# Tuning a minibinder against a TonB C-terminal domain-containing protein

The target is a TonB C-terminal domain-containing protein from Bacteroidota.

Target sequence: MKTIPGKCTTLHAVCSVPDSTIESRLNNEVDFIKDKPKYKDKGMINIIINCKGEAVQCKVVNKSKSPILDEQVLNVFKSLTSWKPGRLNDNDVDSMKLWSYEVKDGKITLR

Starting binder sequence: MKFTITIKGNHIILEGEDKKGNPPFVFDVNLDKFTDEEYSKAFLLKVNLDSAIEILKNRGYSAEEIEEILNNAFKDEDDDEGIEFKVEQ

Backbone model:
């Protein structure tokens, strides 16, 4: 007898590096914002993780006003490793993870 | 191919499975994480759909095939409304 699940449960892919550590790295490694306390911007990063836990794509999906900022932020995210794949019920699936960030008061805030 | 779009509570969920031996994919966007006006429900749906389009292109689907898959997903009784898909090569 086959049982069809009555409810889907989705878990996002999980990076071993917590968001707070990523935010700290952004503030330390993104040189573009240094000495720009009045610069304001925002952007969004997307990572596609396959069912084996490998990041197969990392892209800017909402561009900032500066391609330099885009590139420097993206480089931090491209350095992330050690993913657990997304899951639907008890199956590993291809999935994605999405972050937004804001540049304000000389700092990057990650969401 | 089986492809569904579900808008359920504050989630936009895209699910797909094809016949080409590829794993299933599930792209789930939690709207509660994105409250800025620029990150509207429509914008986040587009980000989610663009990710699904990219996966399908990498799996060998043509732009025409992808457009048909997406349009079929929006034909039924879902909460989705009035969104027209364009697939670029």
């Amino acid at each position: 007898m086959k049982t069809i699940p009555g409810k889907c449960t989705t878990l996002h892919a999980v990076c071993s590096v917590p968001d707070s550590t990523i935010e700290s790295r952004l503030n330390n490694e993104v040189d573009f914002i240094k000495d720009k306390p009045k610069y304001k911007d925002k952007g969004m990063i997307n990572i596609i993780i396959n069912c084996k836990g490998e990041a197969v794509q990392c892209k800017v999906v909402n561009k900032s006003k500066s391609p330099i900022l885009d590139e420097q932020v993206l480089n931090v995210f491209k350095s992330l490793t050690s993913w657990k794949p997304g899951r639907l019920n008890d199956n590993d699936v291809d999935s994605m993870k999405l972050w937004s960030y804001e540049v304000k008061d000389g700092k990057i805030t990650l969401r | 191919m089986k492809f569904t779009i579900t808008i359920k509570g504050n989630h936009i969920i895209l699910e797909g499975e094809d016949k080409k031996g590829n794993p299933p994919f599930v792209f789930d966007v939690n709207l509660d994480k994105f409250t800025d006006e620029e990150y509207s429900k429509a914008f986040l749906l587009k980000v989610n759909l663009d990710s699904a389009i990219e996966i399908l292109k990498n799996r060998g689907y043509s732009a025409e095939e992808i457009e048909e898959i997406l349009n079929n997903a929006f034909k039924d009784e879902d909460d989705d409304e009035g969104i027209e898909f364009k697939v670029e090569q």

All structures and binding effects here are computational predictions, not experimental measurements.

## 1. Pro24→Phe

The starting binder is the first reference. Its loop residue Pro24 rests against target Val93 and makes a backbone hydrogen bond with target Asp94. With Pro24→Phe, the binder is predicted to hold the target less firmly.

The backbone bond survives, but the Val93 contact disappears, and binder Pro23 trades target Cys51 for Leu88. Proline's rigid ring probably helps seat this loop. The reference stays.

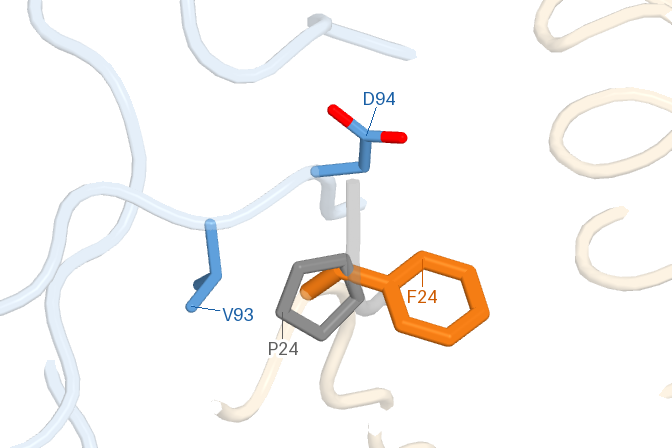
Pro24→Phe beside target Val93 and Asp94, with the old side chain gray, the new one orange and target residues blue. In every panel, a dashed line is a polar contact in that particular model; only those that persist from model to model count as bonds in the text.

## 2. Asp32→Asn

Binder Asp32 lies in a loop and has no lasting contact with the target. Given Asp32→Asn, predicted binding rises.

Asn32 makes no lasting contact either. Elsewhere, binder Phe34 gains target Trp99, while binder Glu54 loses its hydrogen bond to target Gln57. Removing a negative charge may let the loop settle differently, though the contacts offer no direct explanation. This variant becomes the reference.

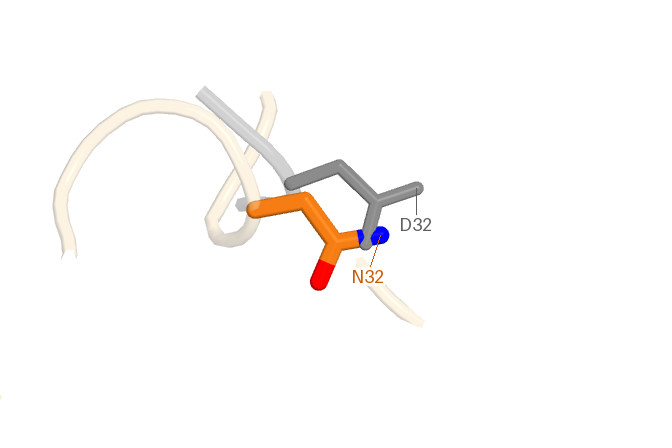
Asp32→Asn, with no target residue near enough to be drawn.

## 3. Glu38→Gln and Glu54→Leu

Binder loop residue Glu38 forms a salt bridge with target Lys42 and a hydrogen bond with Asn62. Glu54, in the binder's first helix, touches target Gln57 and pairs with Lys59. Computed affinity following Glu38→Gln and Glu54→Leu turns out lower.

Gln38 still touches Lys42 and bonds to Asn62, and Leu54 lies against target Ile48 and Gln57. Neither can form a salt bridge, a likely cost that cannot be assigned to one mutation. Both are discarded.

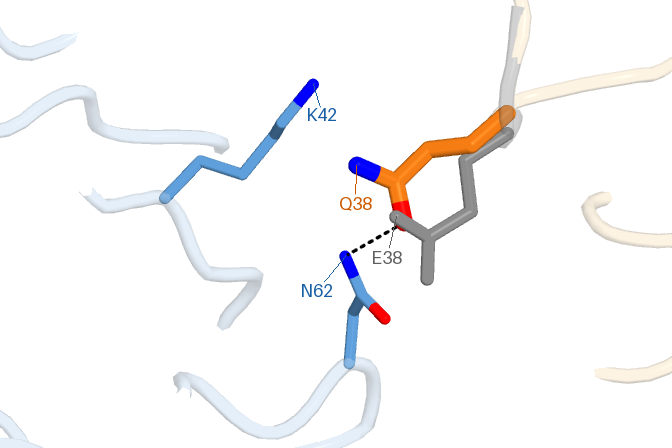
Glu38→Gln with target Lys42 and Asn62.

## 4. Asn58→Arg

Asn58, on the binder's first helix, has no regular partner on the target. When Asn58→Arg is applied, binding is expected to remain about the same.

The longer arginine reaches target Val56 and hydrogen-bonds to its backbone. The cost of ordering a flexible side chain and taking it out of water may cancel that gain. The reference keeps Asn58.

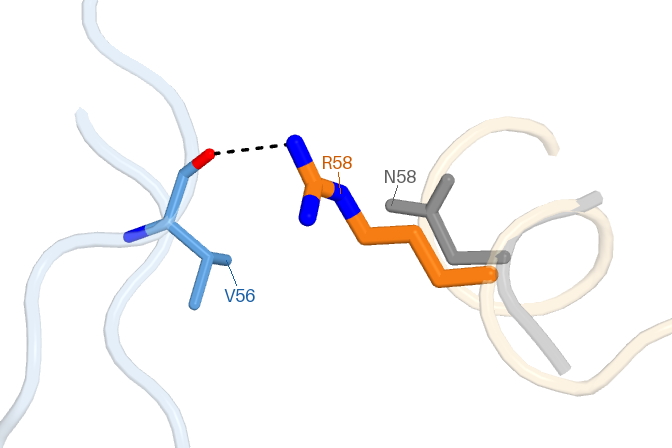
Asn58→Arg with target Val56.

## 5. Phe34→Leu

Binder loop residue Phe34 nestles against target Met44, Leu98, Trp99 and Ser100. With Phe34→Leu, the binder is predicted to hold the target far less firmly.

The variant cannot be placed reliably on the target, so its contacts are unknown. Leucine is hydrophobic too, which suggests that this patch needs the size and flat face of the phenyl ring. Phe34 stays.

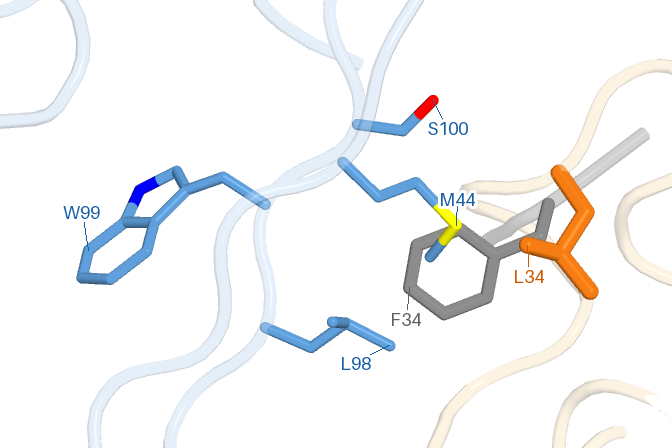
Phe34→Leu among target Met44, Leu98, Trp99 and Ser100.

## 6. Gly9→Asp and Phe27→Leu

Binder Gly9 sits in a loop without a consistent target contact, while Phe27, on the third strand, lies against target Ser95 and Met96. Given Gly9→Asp and Phe27→Leu, modelled binding rises.

Asp9 touches target Gly6, Leu27 retains Ser95 and Met96, and binder Glu54 regains its hydrogen bond to target Gln57. The new loop contact or an easier fit for the smaller leucine could be responsible. Both mutations enter the reference.

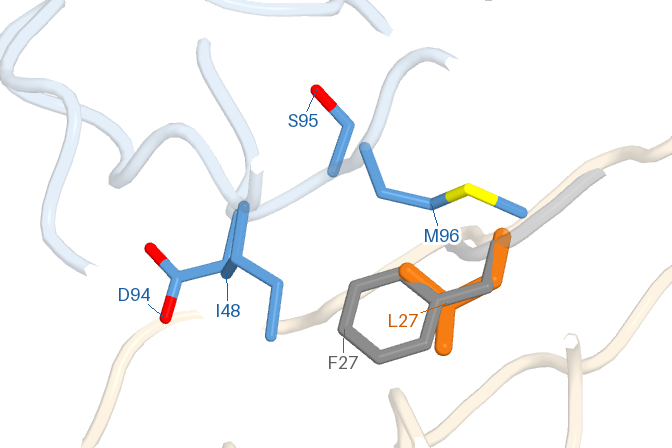
Phe27→Leu with target Ile48, Asp94, Ser95 and Met96.

## 7. Phe43→Lys and Arg59→Asp

On the binder's first helix, Phe43 contacts target Met44 and Asn62, and Arg59 forms a salt bridge with target Asp94. Predicted affinity following Phe43→Lys and Arg59→Asp turns out far lower.

No dependable bound arrangement emerges. Lysine would bring a charge to hydrophobic Met44, and aspartate would face Asp94 with a like charge. Either could do the damage, and neither is kept.

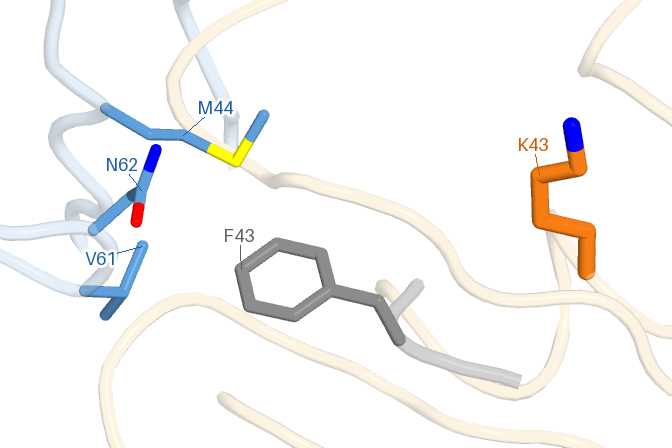
Phe43→Lys laid onto the reference pose, with target Met44, Val61 and Asn62.

## 8. Phe25→Lys

Phe25, on the binder's third strand, leans on target Asp94, and both its neighbours hydrogen-bond to that residue's backbone. When Phe25→Lys is applied, binding is expected to weaken sharply.

The binder's position becomes uncertain. Although lysine beside an aspartate looks attractive, the aromatic ring may be needed to brace the strand for backbone pairing. The reference is unchanged.

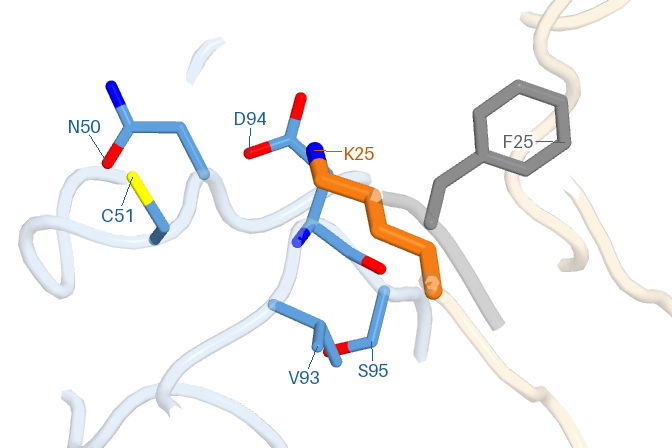
Phe25→Lys laid onto the reference pose, with target Asn50, Cys51, Val93, Asp94 and Ser95.

## 9. Pro24→Lys and Phe25→Ile

Binder Pro24 touches target Val93 and bonds to the backbone of Asp94, which binder Phe25 also contacts. With Pro24→Lys and Phe25→Ile, the modelled binder holds the target far less firmly.

The complex is too uncertain for its contacts to be read. Losing both the rigid proline and the aromatic ring plausibly unsettles the start of the strand, though their shares are unknown. Both mutations are dropped.

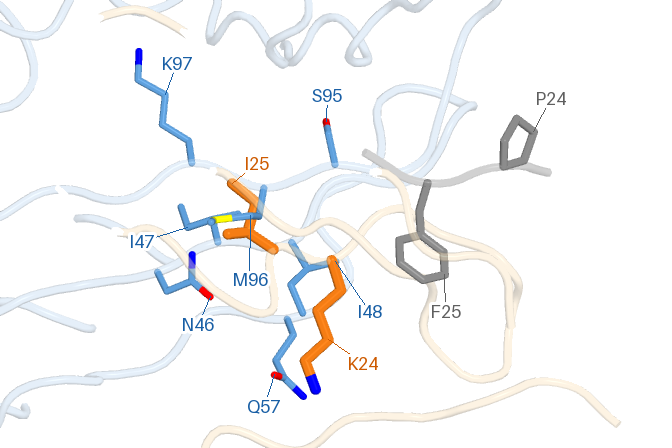
Pro24→Lys and Phe25→Ile laid onto the reference pose, with target residues including Asn46, Ile48, Gln57 and Met96.

## 10. Ile13→Phe and Ile55→Glu

Ile13, on the binder's second strand, has no lasting target contact, while helix residue Ile55 meets target Ile48. Given Ile13→Phe and Ile55→Glu, predicted binding drops steeply.

Phe13 finds no partner, and Glu55 touches target Ile48 and Val56 but lies near negatively charged Asp94. The binder shifts: despite new contacts elsewhere, its Pro24 loses target Val93 and Asp94, and its Val29 loses target Leu98. Charge repulsion, added bulk at position 13, or both may drive the shift. The reference stands.

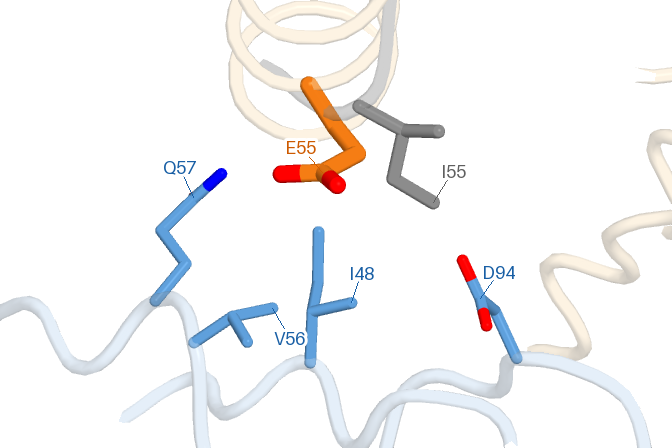
Ile55→Glu with target Ile48, Val56, Gln57 and Asp94.

## 11. Asp28→Gln

Asp28, on the binder's third strand, touches and hydrogen-bonds to target His12. Computed affinity following Asp28→Gln turns out higher.

Gln28 lies against target Leu11 instead, and binder Val26 joins it there. The longer, neutral side chain probably suits this hydrophobic neighbour, enough to outweigh losing the His12 bond and the bond from binder Glu54 to target Gln57. This variant becomes the reference.

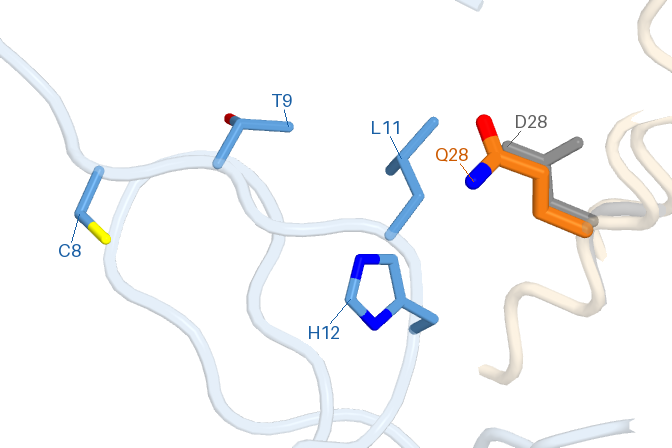
Asp28→Gln with target Cys8, Thr9, Leu11 and His12.

## 12. Glu38→Ile

Binder Glu38 lies along target Lys42 and forms a salt bridge with it. When Glu38→Ile is applied, binding is expected to weaken.

Isoleucine still touches the lysine but cannot pair with its charge, and binder Tyr39 loses target Ser100. Nonpolar contact alone seems a poor substitute for the salt bridge. Glu38 stays.

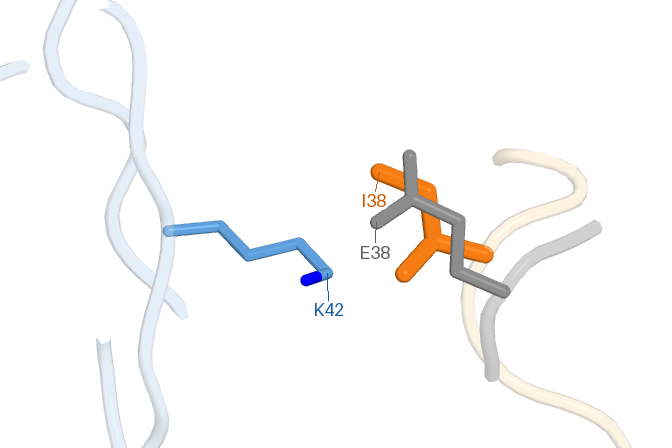
Glu38→Ile with target Lys42.

## 13. Leu27→Ile

Binder strand residue Leu27 contacts target Ser95 and Met96. With Leu27→Ile, the binder is predicted to hold the target far less firmly.

Ile27 keeps only Met96. Binder Val26 trades target Leu11 for Thr10, while binder Val29 and Phe34 lose target Leu98 and Trp99, respectively. Isoleucine has the same atoms as leucine but branches closer to the backbone than either leucine or phenylalanine, which may nudge the strand out of place. Leu27 stays.

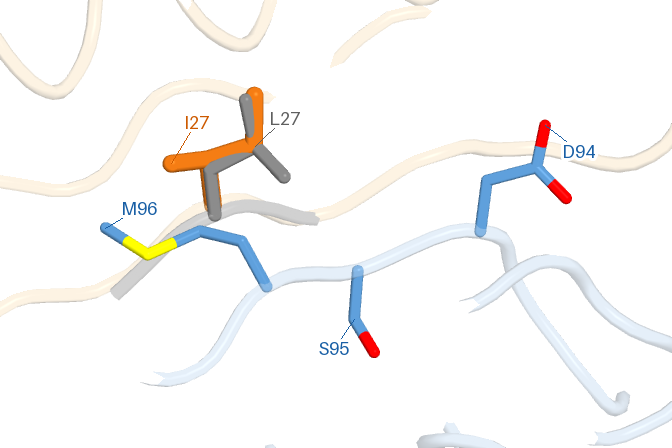
Leu27→Ile with target Asp94, Ser95 and Met96.

## 14. Ile13→Ala and Lys33→Tyr

In the current reference, binder Ile13 just grazes target Met1 and Leu11, and binder loop residue Lys33 sits near the like charge of target Lys97. Given Ile13→Ala and Lys33→Tyr, modelled binding drops sharply.

Neither new residue engages the target. Binder Phe34, Tyr39 and Val47 lose target Trp99, Ser100 and Leu98, respectively. Alanine may leave a gap in the binder's own packing that outweighs any relief from repulsion, but the tyrosine could also contribute. Neither is carried forward.

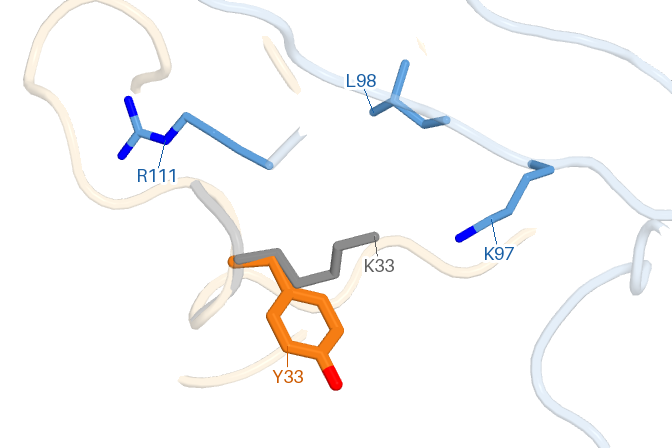
Lys33→Tyr with target Lys97, Leu98 and Arg111.

## 15. Glu15→Asp

Glu15, on the binder's second strand, rests against target Met1. Predicted affinity following Glu15→Asp turns out far lower.

The shorter aspartate has no lasting target contact, and binder Phe34 loses target Trp99. These changes hardly explain so large an effect. Aspartate is generally less at home in strands, so it may disturb the binder's sheet. The reference keeps Glu15.

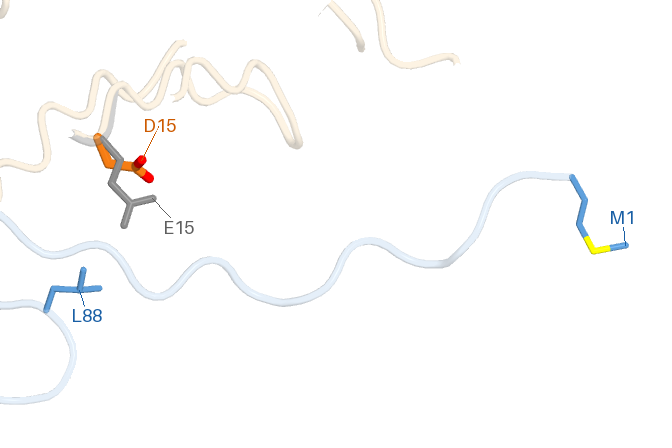
Glu15→Asp with target Met1 and Leu88.

## 16. Glu15→Val

This variant also replaces binder Glu15, the partner of target Met1. When Glu15→Val is applied, binding is expected to remain about the same.

Valine gives up Met1 and only brushes target Leu88, so neither the Met1 contact nor the charge appears essential. Valine favors strands, supporting the idea that backbone preference matters here. The reference is unchanged.

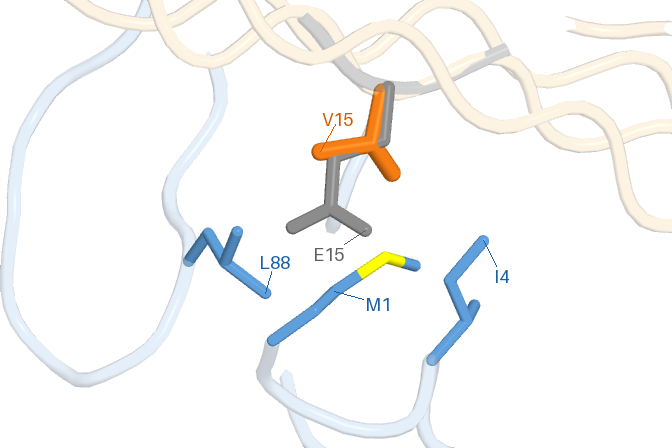
Glu15→Val with target Met1, Ile4 and Leu88.

## 17. Gln28→Trp and Ser51→Asn

Binder Gln28 touches target Leu11, while binder helix residue Ser51 hydrogen-bonds to target Asn46 and contacts Ile48. With Gln28→Trp and Ser51→Asn, the modelled binder holds the target less firmly.

Trp28 reaches target Lys2 and Ile4 and bonds to His12. Asn51 keeps serine's partners and adds target Met96. Other contacts also form, but binder positions 26 and 28 lose target Leu11, and binder Val29 loses target Leu98. The larger side chains may displace more valuable packing than they add. Both are discarded.

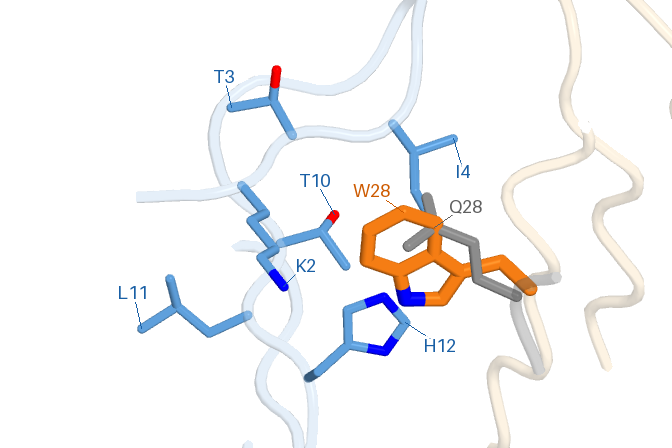
Gln28→Trp with target residues including Lys2, Ile4, Leu11 and His12.

## 18. Ile13→Val and Phe34→His

Binder Ile13 lightly touches target Met1 and Leu11, and binder Phe34 covers target Met44, Leu98, Trp99 and Ser100. Given Ile13→Val and Phe34→His, predicted binding drops steeply.

Val13 has no regular target partner. His34 keeps Leu98 and Trp99 and hydrogen-bonds to Ser100 but loses Met44, while binder Tyr39 loses Ser100. A smaller, polar ring probably covers this patch poorly, though the valine may share the blame. The reference stands.

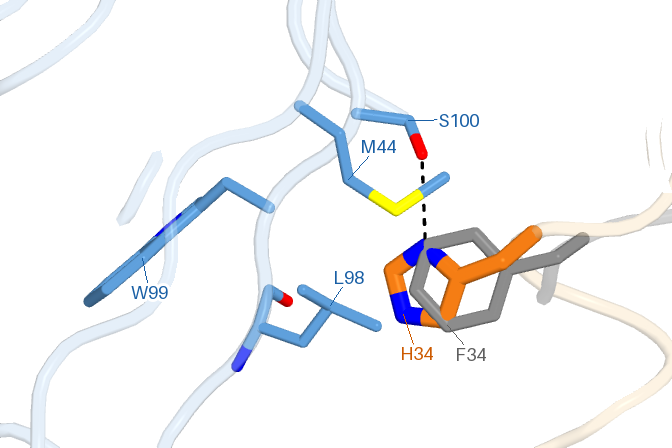
Phe34→His among target Met44, Leu98, Trp99 and Ser100.

## 19. Glu38→Arg

Binder Glu38 pairs its negative charge with target Lys42. Computed affinity following Glu38→Arg turns out lower.

Arginine still touches the lysine, but now positive faces positive. Like glutamine and isoleucine here, it removes the salt bridge, which is the likely common cause. The mutation is not kept.

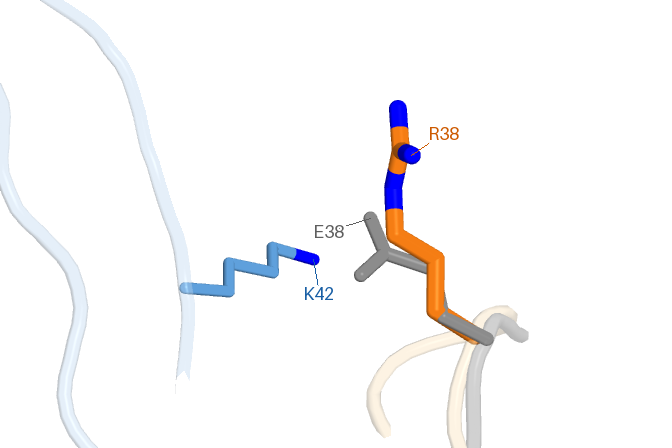
Glu38→Arg with target Lys42.

## The final design and what the target wants

The best design is variant 11, which carries Gly9→Asp, Phe27→Leu, Asp28→Gln and Asp32→Asn. It is predicted to bind far better than the starting binder, and its interface is modelled with confidence.

Final binder sequence: MKFTITIKDNHIILEGEDKKGNPPFVLQVNLNKFTDEEYSKAFLLKVNLDSAIEILKNRGYSAEEIEEILNNAFKDEDDDEGIEFKVEQ

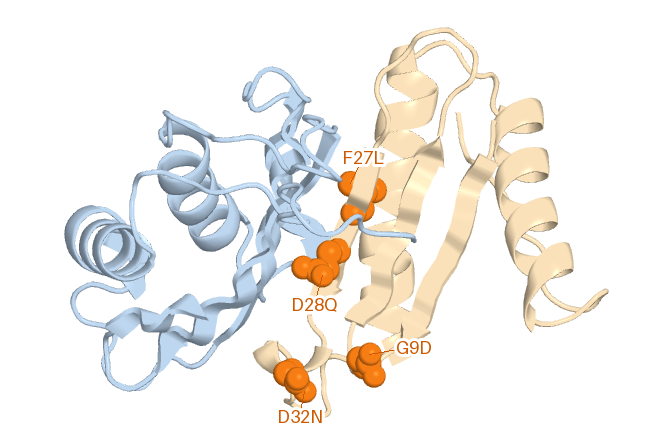
The final complex, with the target pale blue, the binder pale orange and side chains that differ from the start as orange spheres.

The predictions favor a binder whose Pro24 and Val26 pair with the backbone of target Asp94, with proline retained at 24 and an aromatic ring at 25. Further along that strand, they favor leucine over isoleucine at 27, against target Ser95 and Met96, and neutral glutamine at 28, against target Leu11.

In the binder's following loop, they favor asparagine over aspartate at 32, phenylalanine at 34 over the target's Met44 and Leu98 patch, and glutamate at 38 opposite target Lys42. On the helix, they support keeping hydrophobic Phe43 and Ile55 against target Met44 and Ile48, and positive Arg59 beside target Asp94, although that evidence comes only from paired mutations.

The predictions disfavor smaller side chains at binder position 34, lysine at 25, aspartate at 15, and like charges facing target Lys42 or Asp94. Binder Ile13 also deserves caution, since every paired variant that changes it is predicted to bind far worse. Extra contacts are no guarantee of better predicted binding, especially when they displace existing hydrophobic packing.